Engineer: This site on a dehydratase from Pararhizobium mangrovi is mostly loops, with exposed greasy side chains and bare glycine backbone near a mix of acids and bases. A nanobody has to cover the first kind of surface while accommodating the charges of the second.

The target sequence is: MIDLESWFASGRRLRLGSRHFDEAEILSFARKYDPQRFDAEAARDTMFGGLCASGWHTTAAWMRANVDHWQARLAEARANGEAVPEFGPSPGFRELSWPRPVYAGETVTFHFAAIRSRALASRPGWHLMEHYGEGESEDGTLVMRFEGLFMVRP

The starting nanobody is: QVQLVESGGGLVQAGGSLRLSCAASGRTSSIFIIGWFRQAQGKEREFVATIMRKNGNTYYTNSVKGRFTISRDDATNTVYLQMNSLKPEDTAIYYCAAYVRTRIPGTRVAGWDVYWGQGTQVTVSS

Analyst: All structures here are computed, and every verdict on binding is a prediction drawn from a modelled interface, with nothing measured. Numbering runs sequentially along each chain, without an antibody scheme. Each variant is compared with the reference, the best design so far.

Engineer: Take W to E at position 112, in CDR3, where the tryptophan rests against target R100 and T141. Does the swap sacrifice binding strength?

Analyst: No, predicted strength improves, and this becomes the reference. E112 has no lasting target contact, but binder R101 now lies against target R100 and binder R103 against target T141. Binder F32, M52 and Y59 each lose a contact. Removing the bulky ring may let CDR3 settle differently.

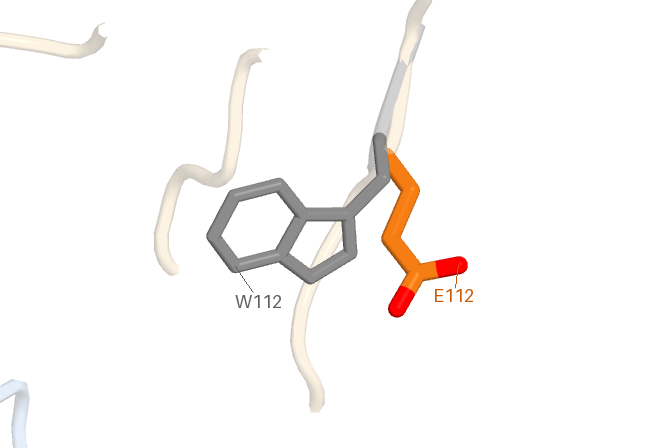
W to E at position 112, with the old side chain gray and the new one orange; target residues, blue in these close-ups, are too distant to appear here. Dashes in these pictures mark polar contacts in a single prediction; the text counts only contacts that most of the models share.

Engineer: CDR2's Y59 lies over target G49 and G50. Does Y to Q at position 59 show enhanced affinity over the reference?

Analyst: No, predicted affinity is greatly diminished, with no reliable docking arrangement. Glycines expose flat backbone, which a broad ring probably covers better than a flexible amide can.

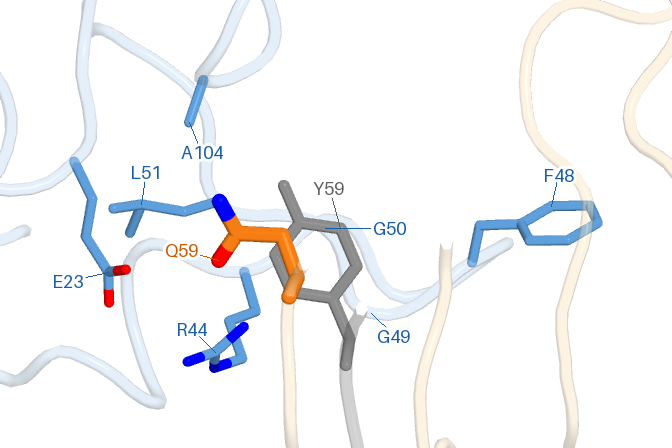
Y to Q at position 59, near target F48, G49 and G50.

Engineer: In CDR3, R103 leans on target T141. Does R to P at position 103 make the binder stick better?

Analyst: No, modelled binding stays roughly where it was, so the reference stands. Proline only grazes target D139, which suggests that the arginine's contact is dispensable.

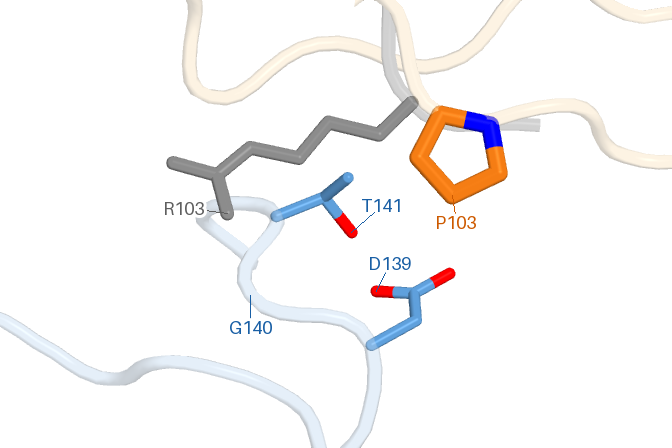
R to P at position 103, near target D139, G140 and T141.

Engineer: One variant pairs N to D at position 57, in CDR2, with R to H at position 103. N57 brushes target A104, and R103 meets target T141. Would you keep it or drop it?

Analyst: Drop it; predicted binding suffers badly, and the model cannot place the binder with confidence. Since position 103 tolerates proline, the new acid is a suspect, but neither swap is isolated.

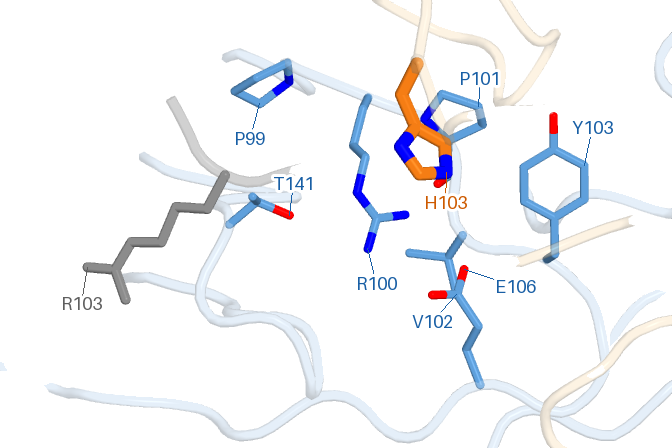
R to H at position 103, overlaid on the reference pose near target R100, Y103 and T141.

Engineer: CDR2's N55 lightly touches target A104 and G105. How would you describe the impact of N to W at position 55?

Analyst: Strongly negative, by the prediction, with no dependable pose. A rigid indole may be too bulky for this spot beside the target's backbone.

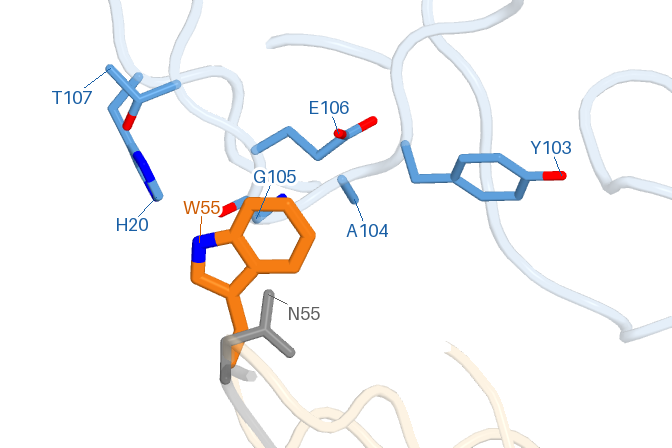
N to W at position 55, overlaid on the reference pose near target A104, G105 and E106.

Engineer: Consider Y to W at position 59 with V to R at position 114. Y59 covers target G49 and G50, while CDR3's V114 sits against target M47 and F48. Is this worth synthesizing for tighter binding?

Analyst: No, it is predicted to bind far worse. W59 lands on target E23 and A104, and R114 hardly reaches the valine's partners. Binder T50 loses its hydrogen bond to the target F48 backbone, and binder F32 leaves target E106. A charge on that greasy patch could be the cause, though both swaps are in play.

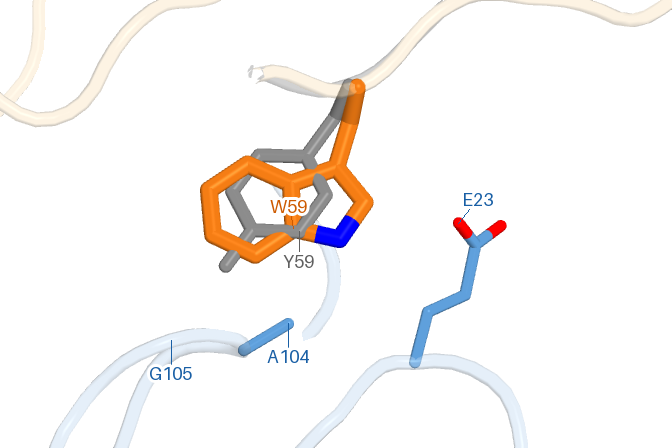
Y to W at position 59, near target E23, A104 and G105.

Engineer: Now combine N to Q at position 55 with Y to W at position 59. N55 skims target A104 and G105, and Y59 covers the glycine pair. Does that sacrifice binding strength?

Analyst: No, computed strength improves, and both swaps enter the reference. Q55 rests on target G105 and hydrogen-bonds to target E138, while W59 stays over the glycines, although binder K65 comes near the like-charged target R44. Longer reach and a broader ring may each help; the credit cannot be divided. Tryptophan is evidently acceptable here, which points to R114 as the earlier problem.

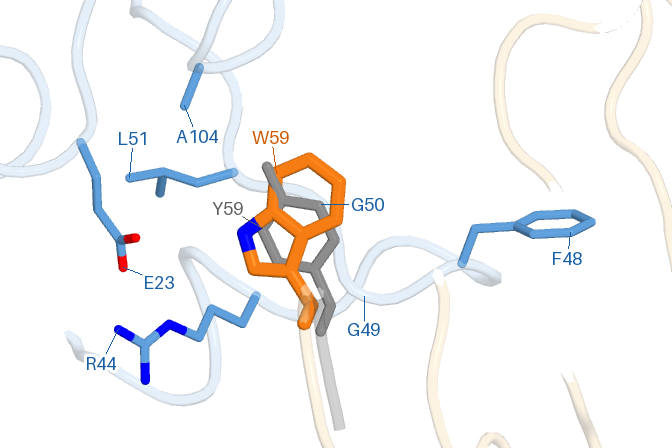
Y to W at position 59, near target F48, G49 and G50.

Engineer: CDR1's I33 contacts target F48 and Y103, and CDR3's R101 lies against target R100 despite their shared charge. Does I to P at position 33 with R to L at position 101 enhance affinity?

Analyst: No, expected affinity is sharply diminished, and no convincing complex emerges. Proline could distort CDR1, or leucine could be a poor match for charged surroundings. The pair does not tell us which.

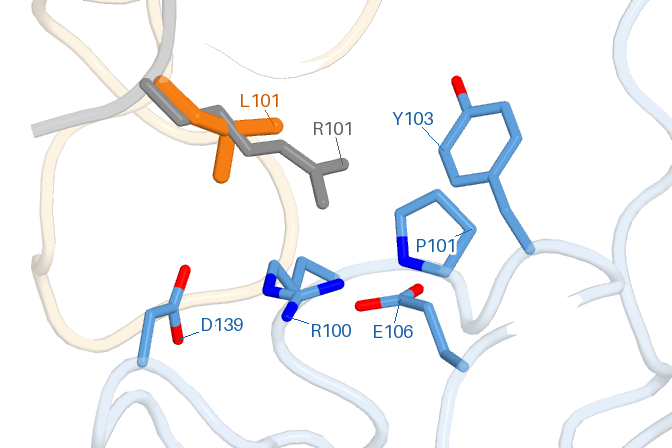
R to L at position 101, overlaid on the reference pose near target R100, E106 and D139.

Engineer: F32, in CDR1, sits against target Y103 and E106. Does F to Y at position 32 make the binder stick better?

Analyst: No, it makes predicted binding worse. Tyrosine keeps both contacts and adds a hydrogen bond to target E106, so the contacts do not explain the loss. Stripping water from the hydroxyl and the acid may cost more than the bond returns.

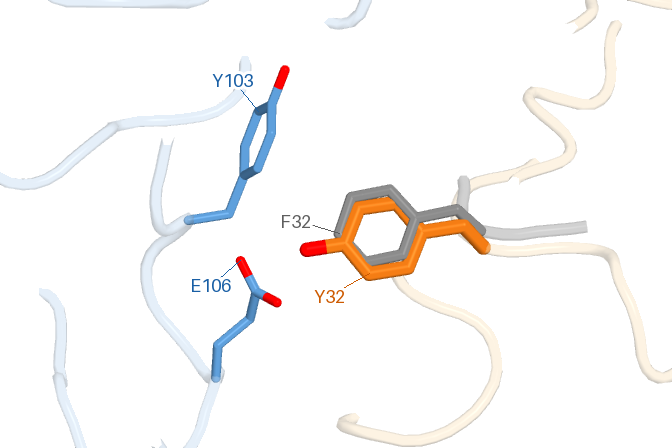
F to Y at position 32, beside target Y103 and E106.

Engineer: CDR3's Y99 presses on target F48. Would you keep or drop Y to F at position 99?

Analyst: Drop it; modelled binding suffers severely, with no trustworthy pose. Only a hydroxyl is removed, and it has no evident hydrogen bond to the target, so the contacts leave this unexplained.

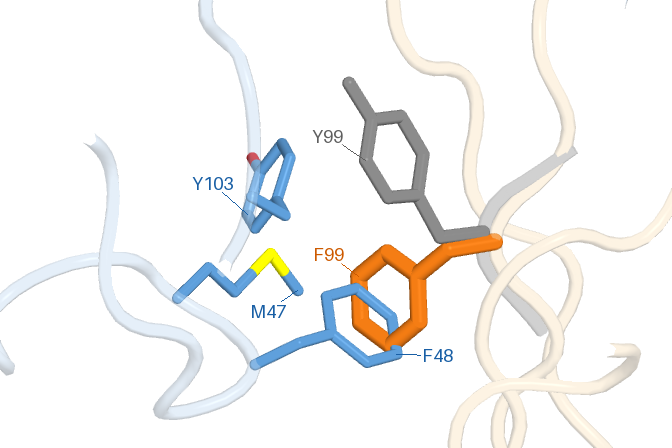
Y to F at position 99, overlaid on the reference pose near target M47, F48 and Y103.

Engineer: CDR3's R108 forms salt bridges with target E134 and E136 but sits near target R13 and R145. It also packs against target L142, sharing a backbone hydrogen bond. What is the impact of R to E at position 108?

Analyst: Negative, according to the model. The L142 contacts survive, but both salt bridges go and E108 faces the like-charged target E134. Easing the repulsions, including that between binder K65 and target R44, does not compensate. The acids seem to matter most in this mixed patch.

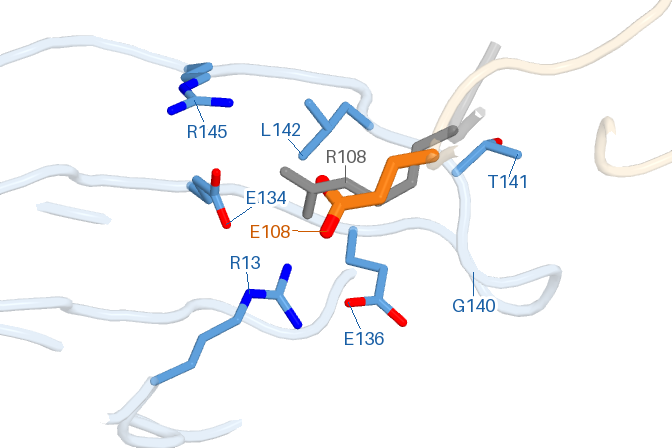
R to E at position 108, among target R13, E134, E136, L142 and R145.

Engineer: Is I to F at position 33 worth synthesizing for tighter binding? The isoleucine touches target F48 and Y103.

Analyst: Probably not; predicted binding looks unchanged, and I33 stays. Phenylalanine reaches the same two rings, but binder T50 loses its hydrogen bond to the target F48 backbone, perhaps offsetting any extra packing.

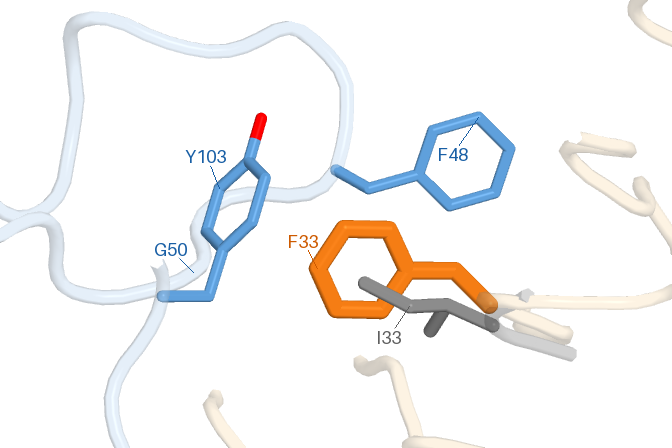
I to F at position 33, beside target F48, G50 and Y103.

Engineer: Take R to W at position 101 with R to Y at position 103. These arginines lie against target R100 and T141, respectively. Is binding strength sacrificed?

Analyst: Yes, heavily in the prediction, and the binder finds no well-defined placement. Two aromatics replace two positive charges near target acids. Both variants lacking R101 fare badly, hinting that it matters, but each carries another swap.

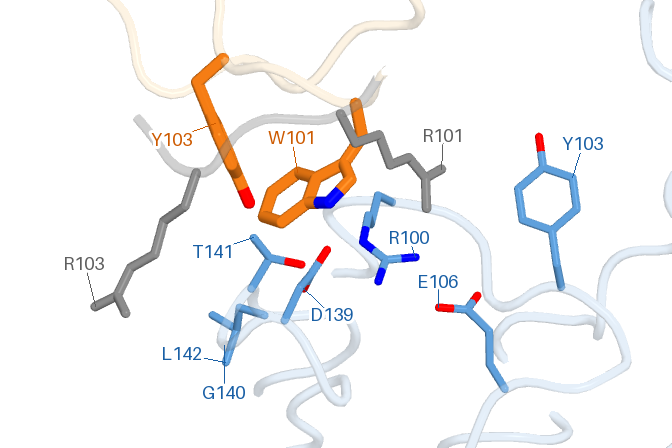
R to W at position 101 and R to Y at position 103, overlaid on the reference pose near target R100, E106, D139 and T141.

Engineer: I33 and Y99 both contact target F48, and I33 also meets target Y103. Does I to Y at position 33 with Y to W at position 99 enhance affinity?

Analyst: No, computed affinity is much diminished, without a credible pose. Enlarging two side chains around the same target ring may overcrowd it, though either swap alone could be responsible.

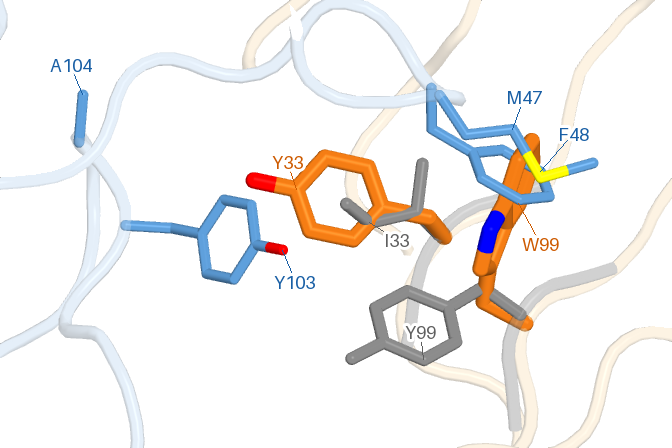
I to Y at position 33 and Y to W at position 99, overlaid on the reference pose near target M47, F48 and Y103.

Engineer: V114 nestles against target M47 and F48. Does V to W at position 114 make the binder stick better?

Analyst: No, it makes predicted binding far worse, and the docking becomes uncertain. Together with the arginine variant, this suggests a space that suits only a compact nonpolar side chain.

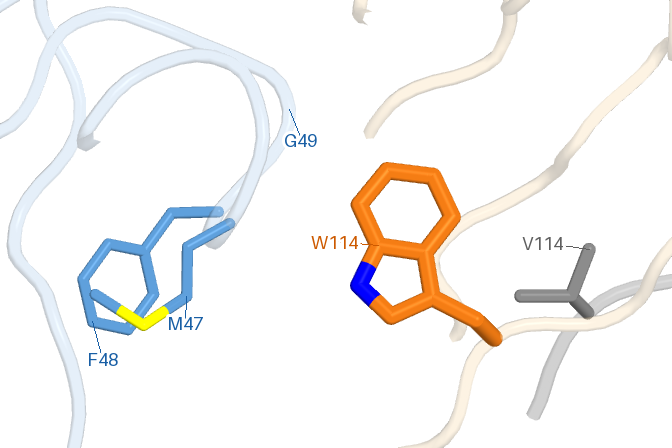
V to W at position 114, overlaid on the reference pose near target M47, F48 and G49.

Engineer: Would you keep or drop Y to H at position 99 with R to S at position 103? Y99 rests on target F48, and R103 on target T141.

Analyst: Drop it; expected binding suffers greatly. H99 still meets target F48, but S103 holds no stable contact. Neighbors shift too: binder F32 trades target E106 for R100, and binder Q55 slips off target G105. I suspect the histidine, since position 99 is sensitive even to phenylalanine, but this pair cannot prove it.

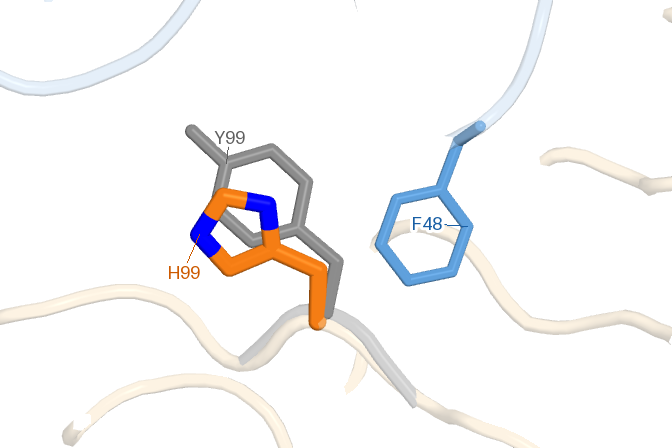
Y to H at position 99, beside target F48.

Engineer: W59 covers target G49 and G50. How would you describe the impact of W to H at position 59?

Analyst: Very negative in the model, which settles on no firm pose. Like glutamine, histidine is smaller and more polar than tyrosine or tryptophan, and probably covers the glycines poorly.

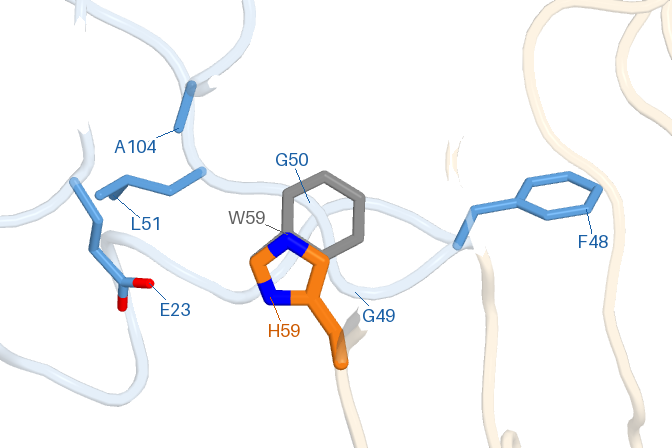
W to H at position 59, overlaid on the reference pose near target F48, G49 and G50.

Engineer: CDR2's T50 touches target F48 and hydrogen-bonds to its backbone. Is T to S at position 50 worth synthesizing for tighter binding?

Analyst: Yes, likely worth it; predicted binding improves, and it becomes the reference. Serine preserves both interactions, and binder R101 gains a salt bridge with target D139. Losing a methyl group may let the interface seat more comfortably.

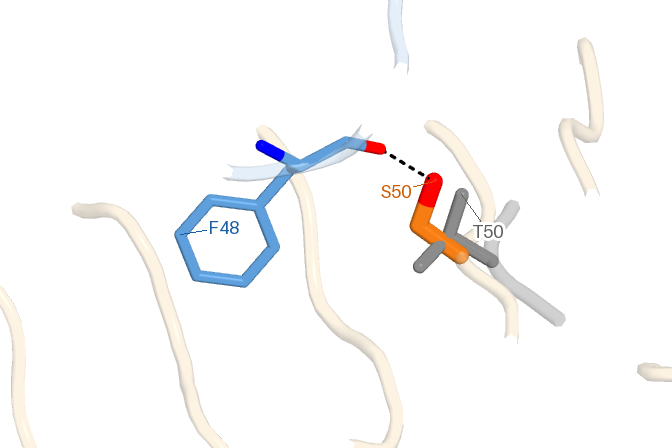
T to S at position 50, beside target F48.

Engineer: Which design comes out best overall?

Analyst: The one carrying S50, Q55, W59 and E112. It has a confidently modelled interface and is predicted to bind far better than the start.

Its sequence is: QVQLVESGGGLVQAGGSLRLSCAASGRTSSIFIIGWFRQAQGKEREFVASIMRKQGNTWYTNSVKGRFTISRDDATNTVYLQMNSLKPEDTAIYYCAAYVRTRIPGTRVAGEDVYWGQGTQVTVSS

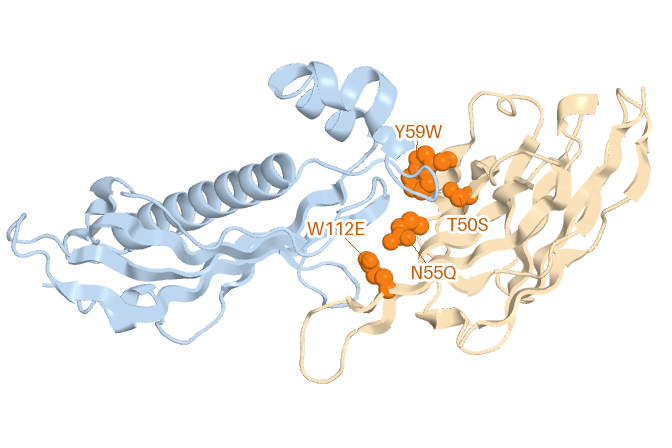
The final complex, with the target pale blue, the binder pale orange and the side chains that differ from the start as orange spheres.

Engineer: What does this target want from a binder?

Analyst: The predictions favor a close-fitting enclosure for target F48, built from binder I33, F37, F47, A97, Y99 and V114, with a small hydroxyl at position 50 bonding to the target backbone. They favor tyrosine at 99, a compact nonpolar residue at 114, and phenylalanine at 32 against target Y103. Position 59 needs a large aromatic over the target's glycines, and glutamine at 55, tested only alongside W59, reaches target E138.

On the charged side, they favor arginine at 108 for target E134 and E136, and probably at 101, which ends up paired with target E106 and D139. Position 112 does better with glutamate than tryptophan. They argue against bulk at 55 or 114, smaller polar residues at 59, an acid at 108, and assuming that an extra hydrogen bond must help.